# Designing a minibinder for a DUF6036 protein

The target is a DUF6036 domain-containing protein from Mycobacteriales.

Target sequence: MRRDQLEHAIRAACQIAGLTEVIIVGSQAILGTYTEDELPFYATRSAEVDVLPIADGSDEIARLADEIEGVAGEFSPFAELHGFNIDGVDLQTSALPEGWRGRLVKVQNPNTAAPSGEPQFIGWCLDKEDLCVAKLCALREKDQNFVDALITANLVDPRVITTRLTTVPEAHRPAAERAAHWLAHRTSSAGGG

Starting binder: SRHMATLEIIAALVQQALDNGDSVEVLIERLRAAVGPDPAFEERARQKYLKRQAKRARRQGRR

Backbone model:
Amino acid sequence: MRRDQLEHAIRAACQIAGLTEVIIVGSQAILGTYTEDELPFYATRSAEVDVLPIADGSDEIARLADEIEGVAGEFSPFAELHGFNIDGVDLQTSALPEGWRGRLVKVQNPNTAAPSGEPQFIGWCLDKEDLCVAKLCALREKDQNFVDALITANLVDPRVITTRLTTVPEAHRPAAERAAHWLAHRTSSAGGG
Amino acid sequence: SRHMATLEIIAALVQQALDNGDSVEVLIERLRAAVGPDPAFEERARQKYLKRQAKRARRQGRR
């Protein structure tokens, strides 16, 4: 996806949910840090923006996430018209390292504004290494390709990822151990060796 | 356009079916009644319903 599509997703998700700010997770959170022209091929393939509503309590978050997905998710008129979809998520199963909230990357500009020009809605994108921690804890083939491409392009630091893997919640420790093992033994996509 | 209007009808009928706990078969019957039989639109409605239903179930199972 492109950075302008991320900005569109931020304003749309905020309008749907009646919020002035949301958190952006999943692969397209990388567009908070890098534009599509800076990213390797495997880091730009998703057509889905994953949005975590900022709200009080897990029930409210889940309700808002379902509302966002219902209006703008896969198979929606929004997705058909714009060529990307917006998924509403919650983080109960997400493996995020300690301190992740303090490392969010702010996206706010005239392209994230309401139709009147105000307010300028805020998308808080996951830090690039925190995003990689979450991806490696899921460890699907596509997650491996995403993280490998970013490391090979020197856009994320695998040493930071390794350290942060040790700080995920206890419930995710087995996944983080598998992720750390994969990271230590990965073969770069640029060559075998 | 008529294509986009049909997609909006699908979105509304899917939302109704999910909120009421109706089956996908009931959803498809309502869609056919609203816009006539069309396999492509029916498959699109089915996929949206099944994806959202599975996601709602996962969220409820985590409480």
């Amino acid at each position: 996806m492109r950075r302008d599509q991320l900005e569109h997703a931020i304003r749309a998700a905020c309008q749907i949910a009646g919020l002035t700010e949301v958190i952006i997770v999943g692969s397209q959170a990388i567009l908070g840090t890098y534009t599509e022209d800076e990213l390797p091929f495997y880091a730009t393939r998703s057509a889905e923006v994953d949005v975590l509503p900022i709200a009080d309590g897990s029930d409210e978050i889940a309700r808002l996430a379902d509302e966002i997905e219902g209006v703008a998710g896969e198979f929606s008129p929004f997705a058909e018209l714009h060529g990307f979809n917006i998924d509403g998520v919650d983080l109960q199963t997400s493996a995020l390292p300690e301190g992740w909230r303090g490392r969010l990357v702010k996206v706010q500009n005239p392209n994230t504004a309401a139709p009147s020009g105000e307010p300028q809605f805020i998308g808080w994108c996951l830090d690039k290494e925190d995003l990689c921690v979450a991806k490696l804890c899921a460890l699907r083939e596509k997650d491996q390709n995403f993280v490998d491409a970013l490391i090979t392009a020197n856009l994320v630091d695998p040493r930071v990822i390794t350290t942060r893997l040790t700080t995920v919640p206890e419930a995710h420790r087995p996944a983080a151990e598998r992720a750390a093992h994969w990271l230590a033994h990965r073969t770069s996509s640029a060559g075998g060796g | 356009s008529r294509h986009m209007a049909t997609l909006e009808i699908i979105a509304a009928l899917v939302q109704q079916a999910l909120d009421n706990g109706d089956s996908v078969e009931v959803l498809i019957e309502r869609l056919r009644a609203a816009v006539g039989p069309d396999p492509a639109f029916e498959e699109r409605a089915r996929q949206k319903y099944l994806k959202r239903q599975a996601k709602r179930a996962r969220r409820q199972g985590r409480r």

All structures and outcomes here are computed by comparing modelled complexes, not measured.

## Along binder helices 1 and 3

Trial 1. In helix 3, binder K51 forms salt bridges with target E48 and E74, while R59 pairs with target D66 and D90 and hydrogen-bonds to the G88 backbone. What does K51L/R59K do?

Prediction: The variant is about as likely to bind, by the model, and the starting design remains the current lead. L51 rests on target E74 and F75, and K59 meets A65 while keeping the G88 bond. New packing, plus a bridge from binder K48 to target E69, may offset the lost contacts.

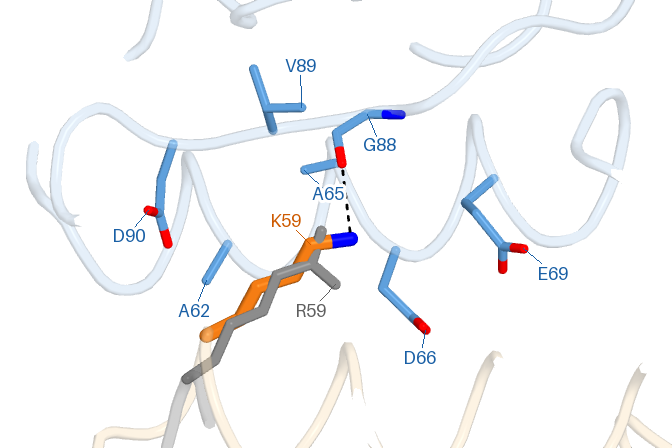
R59K near target D66, G88 and D90, with the old side chain gray, the new one orange and target residues blue. Only one of the repeated predictions is pictured each time, with dashes for its possible hydrogen bonds; the text counts only contacts that most of the models share.

Trial 2. Binder M4, in helix 1, lies against target P77 and E80. In helix 3, Q47 touches target F75 and R62 pairs with D90. How does M4A/Q47M/R62F fare?

Prediction: It is disfavored by the calculation and dropped. M47 still meets target F75, but neither A4 nor F62 holds a contact. Alanine is probably too short and phenylalanine cannot form a salt bridge, though the effects cannot be separated.

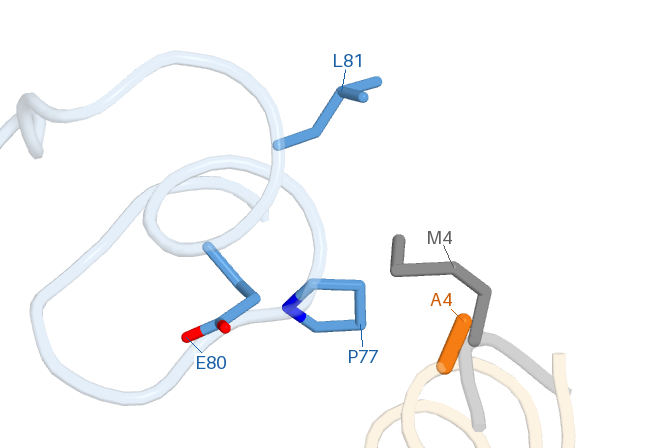
M4A beside target P77, E80 and L81.

Trial 3. Binder E8 touches target P77, K48 contacts F75 and the G70 backbone, and R62 pairs with D90. What follows from E8W/K48L/R62H?

Prediction: The variant is less likely to bind, by the model, and is set aside. It has no reliably modelled position on the target, so contacts cannot show which mutation is responsible.

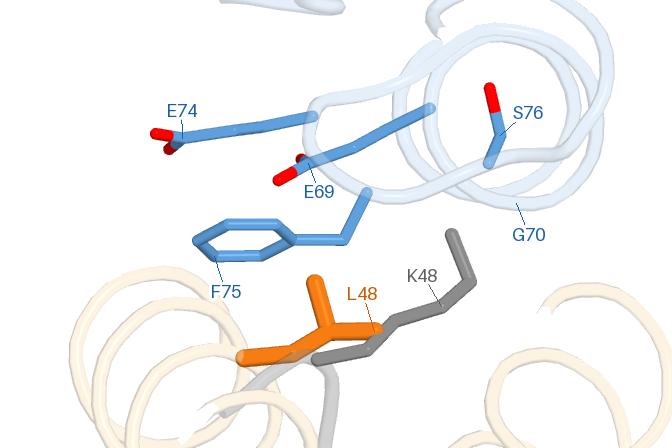
K48L near target G70, E74 and F75.

Trial 4. Binder H3 only grazes target E80, whereas R44 pairs with E80, rests on F75 and bonds to its backbone. What comes of H3R/R44K?

Prediction: The pair is predicted to stabilize the complex and becomes the current lead. R3 now makes the salt bridge to target E80, while K44 keeps only the F75 packing. Binder K51 also gains bridges to target E69 and D87. Better charge pairing may explain the gain, but neither mutation is tested alone.

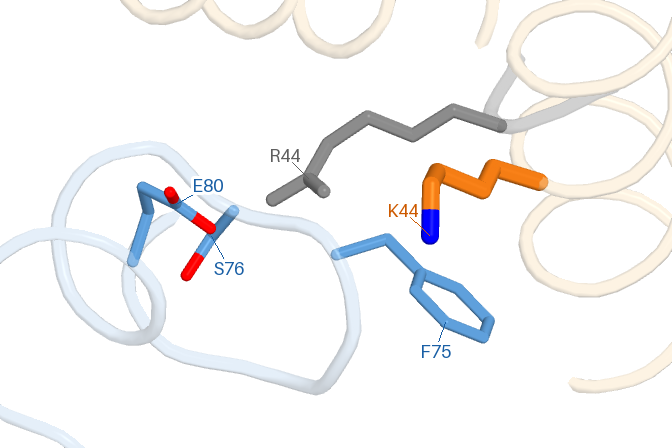
R44K with target F75, S76 and E80.

## Around target E74, F75 and P77

Trial 5. Binder K51 now pairs with target E48, E69, E74 and D87. Can phenylalanine take its place, as K51F?

Prediction: The calculation strongly disfavors it, so K51 stays. F51 only brushes target E69 and E74. The likely cost is giving up the salt bridges with little packing in return, unlike the leucine of trial 1, which reached target F75.

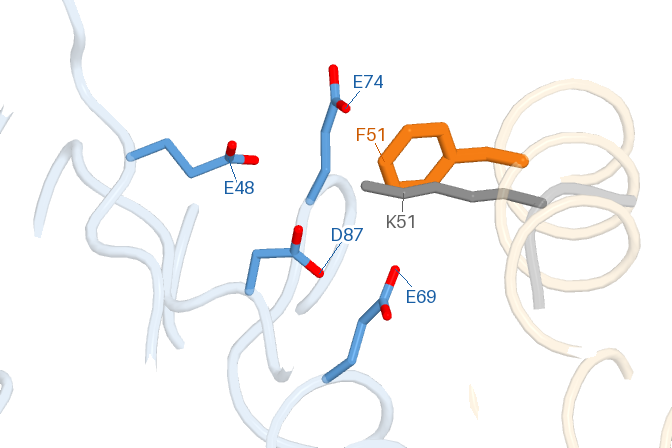
K51F among target E48, E69, E74 and D87.

Trial 6. Binder L7 sits on target P77 and E80, Q47 touches F75, and K48 now bonds to the E74 backbone. What is the effect of L7Y/Q47M/K48M?

Prediction: These mutations are predicted to destabilize the complex greatly and are discarded. Y7 and M47 keep the same partners, and M48 lies on target F75 and S76. However, binder K51 loses its bridges to target E69 and D87, and R3 its packing on E80, so the new side chains may disturb their neighbors' fit.

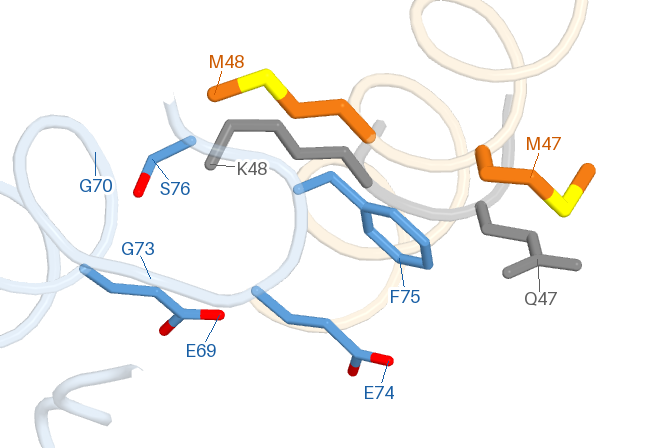
K48M and Q47M near target E74, F75 and S76.

Trial 7. Binder M4 covers target P77 and E80, and K51 reaches the acidic cluster around E74. How does M4Y/K51I compare?

Prediction: By the model, it is much less likely to bind, and the current lead stands. Y4 keeps methionine's partners, but I51 hardly reaches target E69. As in trial 5, uncompensated loss of salt bridges is a plausible cause, though tyrosine may contribute.

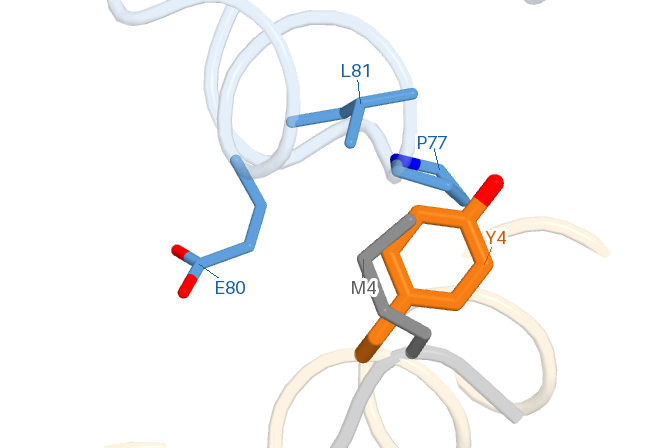
M4Y against target P77, E80 and L81.

Trial 8. Binder E8 leans on target P77. What happens with E8D, which keeps the charge and shortens the side chain?

Prediction: The mutation is disfavored by the calculation and not kept. D8 makes only glancing contact with target P77, suggesting that glutamate's extra carbon helps it reach the proline ring.

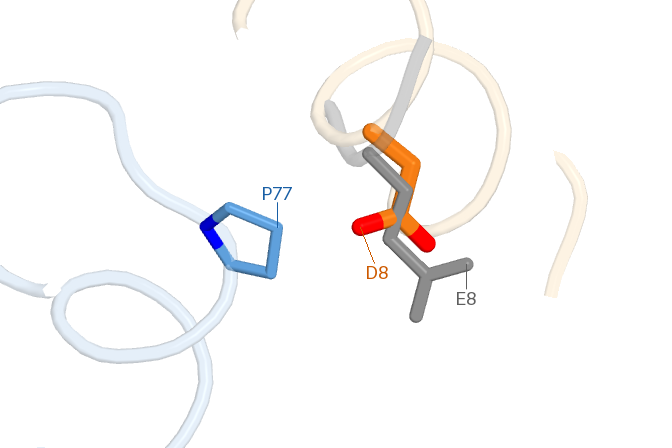
E8D next to target P77.

## Target D66 to G88 and the binder's two contact helices

Trial 9. Binder K55, in helix 3, pairs with target E69 and D87 and bonds to the G88 backbone. What does K55R change?

Prediction: A large destabilization of the complex is predicted, so lysine stays. R55 keeps its links to target E69 and G88 but leaves D87 for A62, A65 and D66. The binder shifts, gaining some contacts but losing those of its E8 with target P77, Q47 with F75, and K51 with E48. Arginine's larger head seems to fit poorly despite the matching charge.

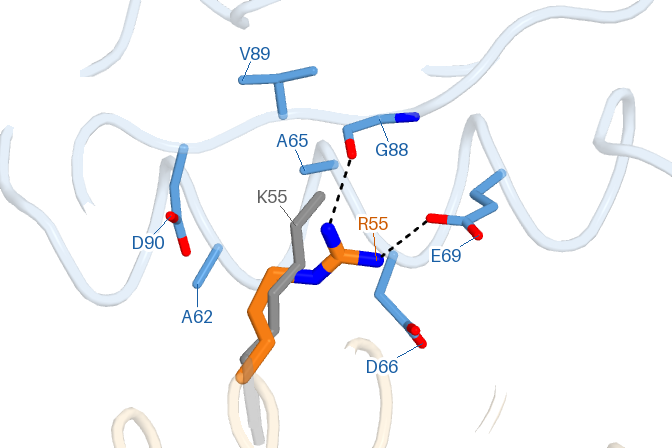
K55R near target D66, E69 and G88, with the old binder laid onto the new pose.

Trial 10. Binder K44 rests on target F75, while R52 pairs with D66 and lies over G70. Where does K44W/R52W lead?

Prediction: The variant is far less likely to bind, by the model, and is abandoned. No dependable pose emerges. Bulky rings and lost positive charge may both suit this acidic surface badly, but there are no contacts to confirm it.

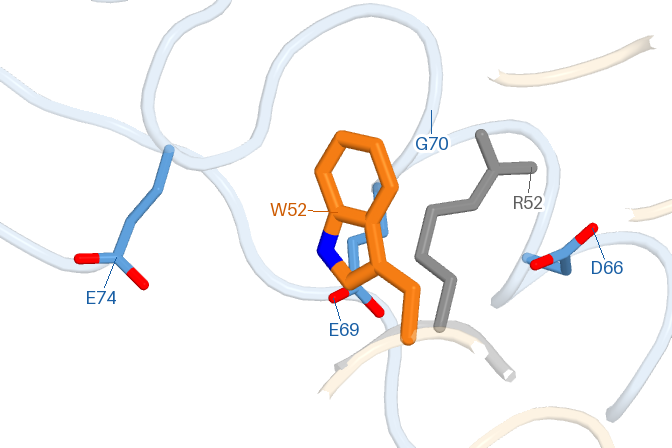
R52W near target D66 and G70, with the variant laid onto the earlier design's pose.

Trial 11. Binder L7 contacts target P77 and E80, Q47 contacts F75, and K55 links to E69, D87 and G88. What about L7E/Q47V/K55S?

Prediction: Strongly disfavored by the calculation, this set is also dropped. The binder cannot be placed with confidence, so any cause is conjecture: E7 could repel target E80, and S55 cannot form lysine's salt bridges.

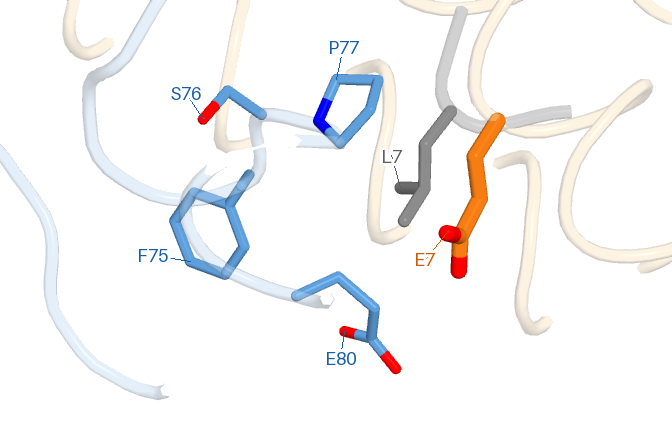
L7E near target P77 and E80.

## The interface edges and target F75

Trial 12. R63, in the binder's C-terminal loop, forms a salt bridge with target D59. Does R63N matter?

Prediction: The calculation is essentially indifferent, and the current lead keeps R63. N63 has no lasting target contact, so this peripheral bridge probably adds little.

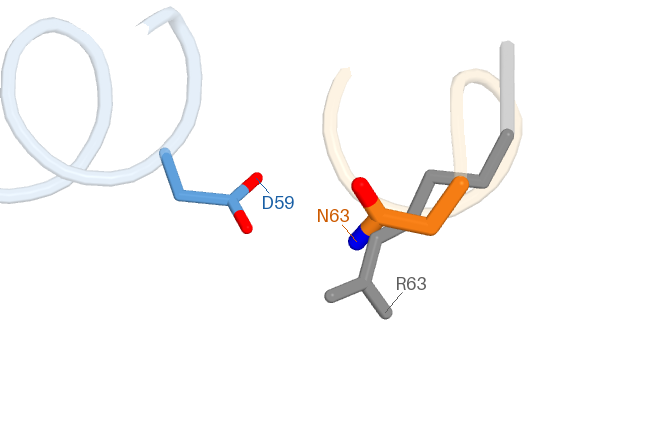
R63N near target D59.

Trial 13. Binder Q47 lies against target F75. How does Q47L perform?

Prediction: The variant is more likely to bind, by the model, and becomes the current lead. L47 meets the same target residue, and a nonpolar side chain plausibly suits the ring better than an amide. Methionine and valine here came only with other mutations, so their own effects are unknown.

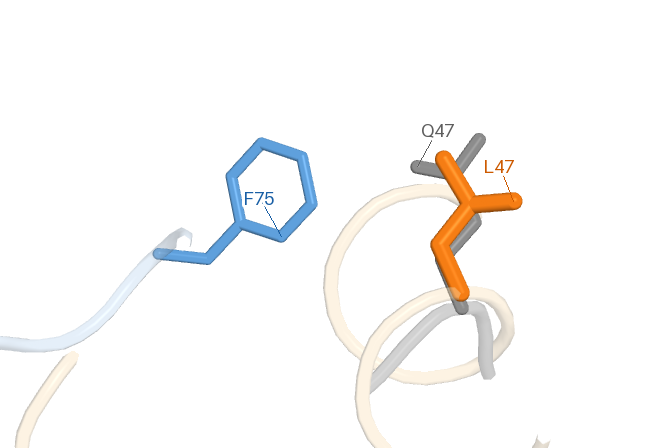
Q47L against target F75.

Trial 14. Binder R3 packs and pairs with target E80, and R62 now touches and hydrogen-bonds to target Q92. What results from R3Y/R62G?

Prediction: The pair is predicted to destabilize the complex and is not carried forward. Y3 touches target E80 without a salt bridge, and G62 holds no contact. Either loss could matter, as could glycine's tendency to loosen a helix.

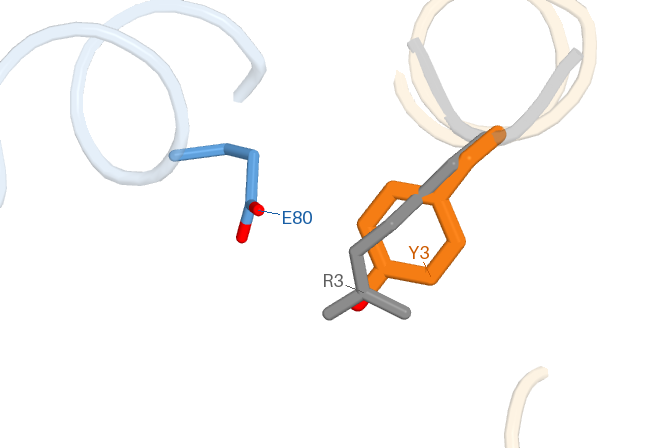
R3Y beside target E80.

Trial 15. Binder K44 touches target F75, K48 bonds to the E74 backbone, and K51 pairs with E48, E69, E74 and D87. What does K44R/K48F/K51H bring?

Prediction: The calculation favors it, making it the current lead. The restored R44 pairs with target E80 and bonds to the F75 and S76 backbone. F48 covers target F75 and S76, and H51 also settles on F75. Enclosing that ring may repay the lost salt bridges, which F51 and I51 did not do, but no single mutation can take the credit.

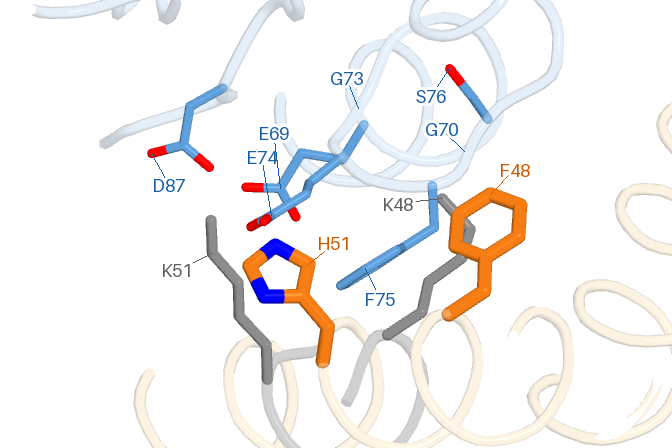
K48F and K51H around target E74, F75 and S76.

Trial 16. Binder T6 and L50 make no regular target contact, and Q15 just skims target G70. What is the outcome of T6V/Q15K/L50E?

Prediction: The complex is predicted to be about as stable, so the current lead is unchanged. None of the new side chains engages the target steadily. Elsewhere, binder H51 and R63 gain polar contacts while K55 and R59 lose bridges to target E69, changes that may cancel.

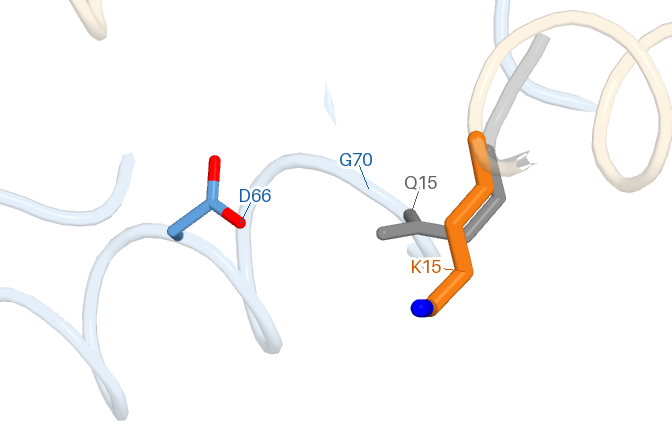
Q15K near target D66 and G70.

## What this target wants from a binder

The best design comes from trial 15 and carries H3R/Q47L/K48F/K51H, with position 44 back to arginine. It has a confidently modelled interface and is much more likely to bind than the starting design, by the model.

Final binder: SRRMATLEIIAALVQQALDNGDSVEVLIERLRAAVGPDPAFEERARLFYLHRQAKRARRQGRR

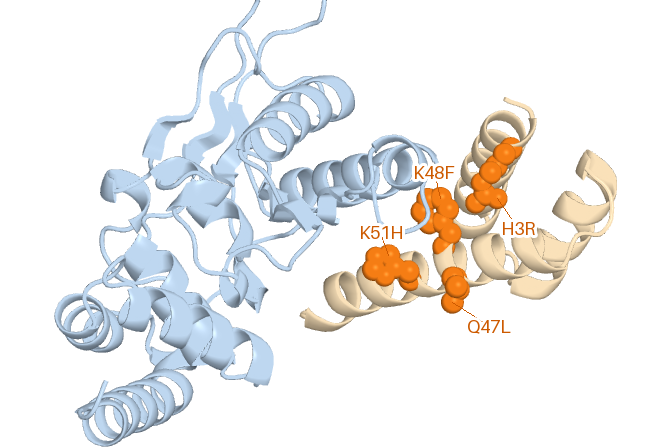
The whole final complex, with the target pale blue, the binder pale orange and side chains that differ from the start as orange spheres.

The predictions favor packing around target F75 and P77, flanked by positive charge. Binder L47, F48 and H51 surround F75, with leucine the one gain shown in isolation. Binder M4, L7, E8 and A11 cover P77, where position 8 appears to need glutamate's reach. Binder R3 and R44 pair with target E80.

Further along helix 3, the predictions favor keeping binder R52, K55, R56, R59 and R62 opposite target D66, E69, D87 and D90. Position 55 prefers lysine to arginine, whereas R63 appears dispensable.

The calculations argue against shortening the side chains over target P77 and against removing the charge at binder position 51 without gaining packing on target F75. The tryptophan-bearing combinations, and the one placing glutamate at binder position 7 near target E80, are also disfavored, though their individual mutations remain untested.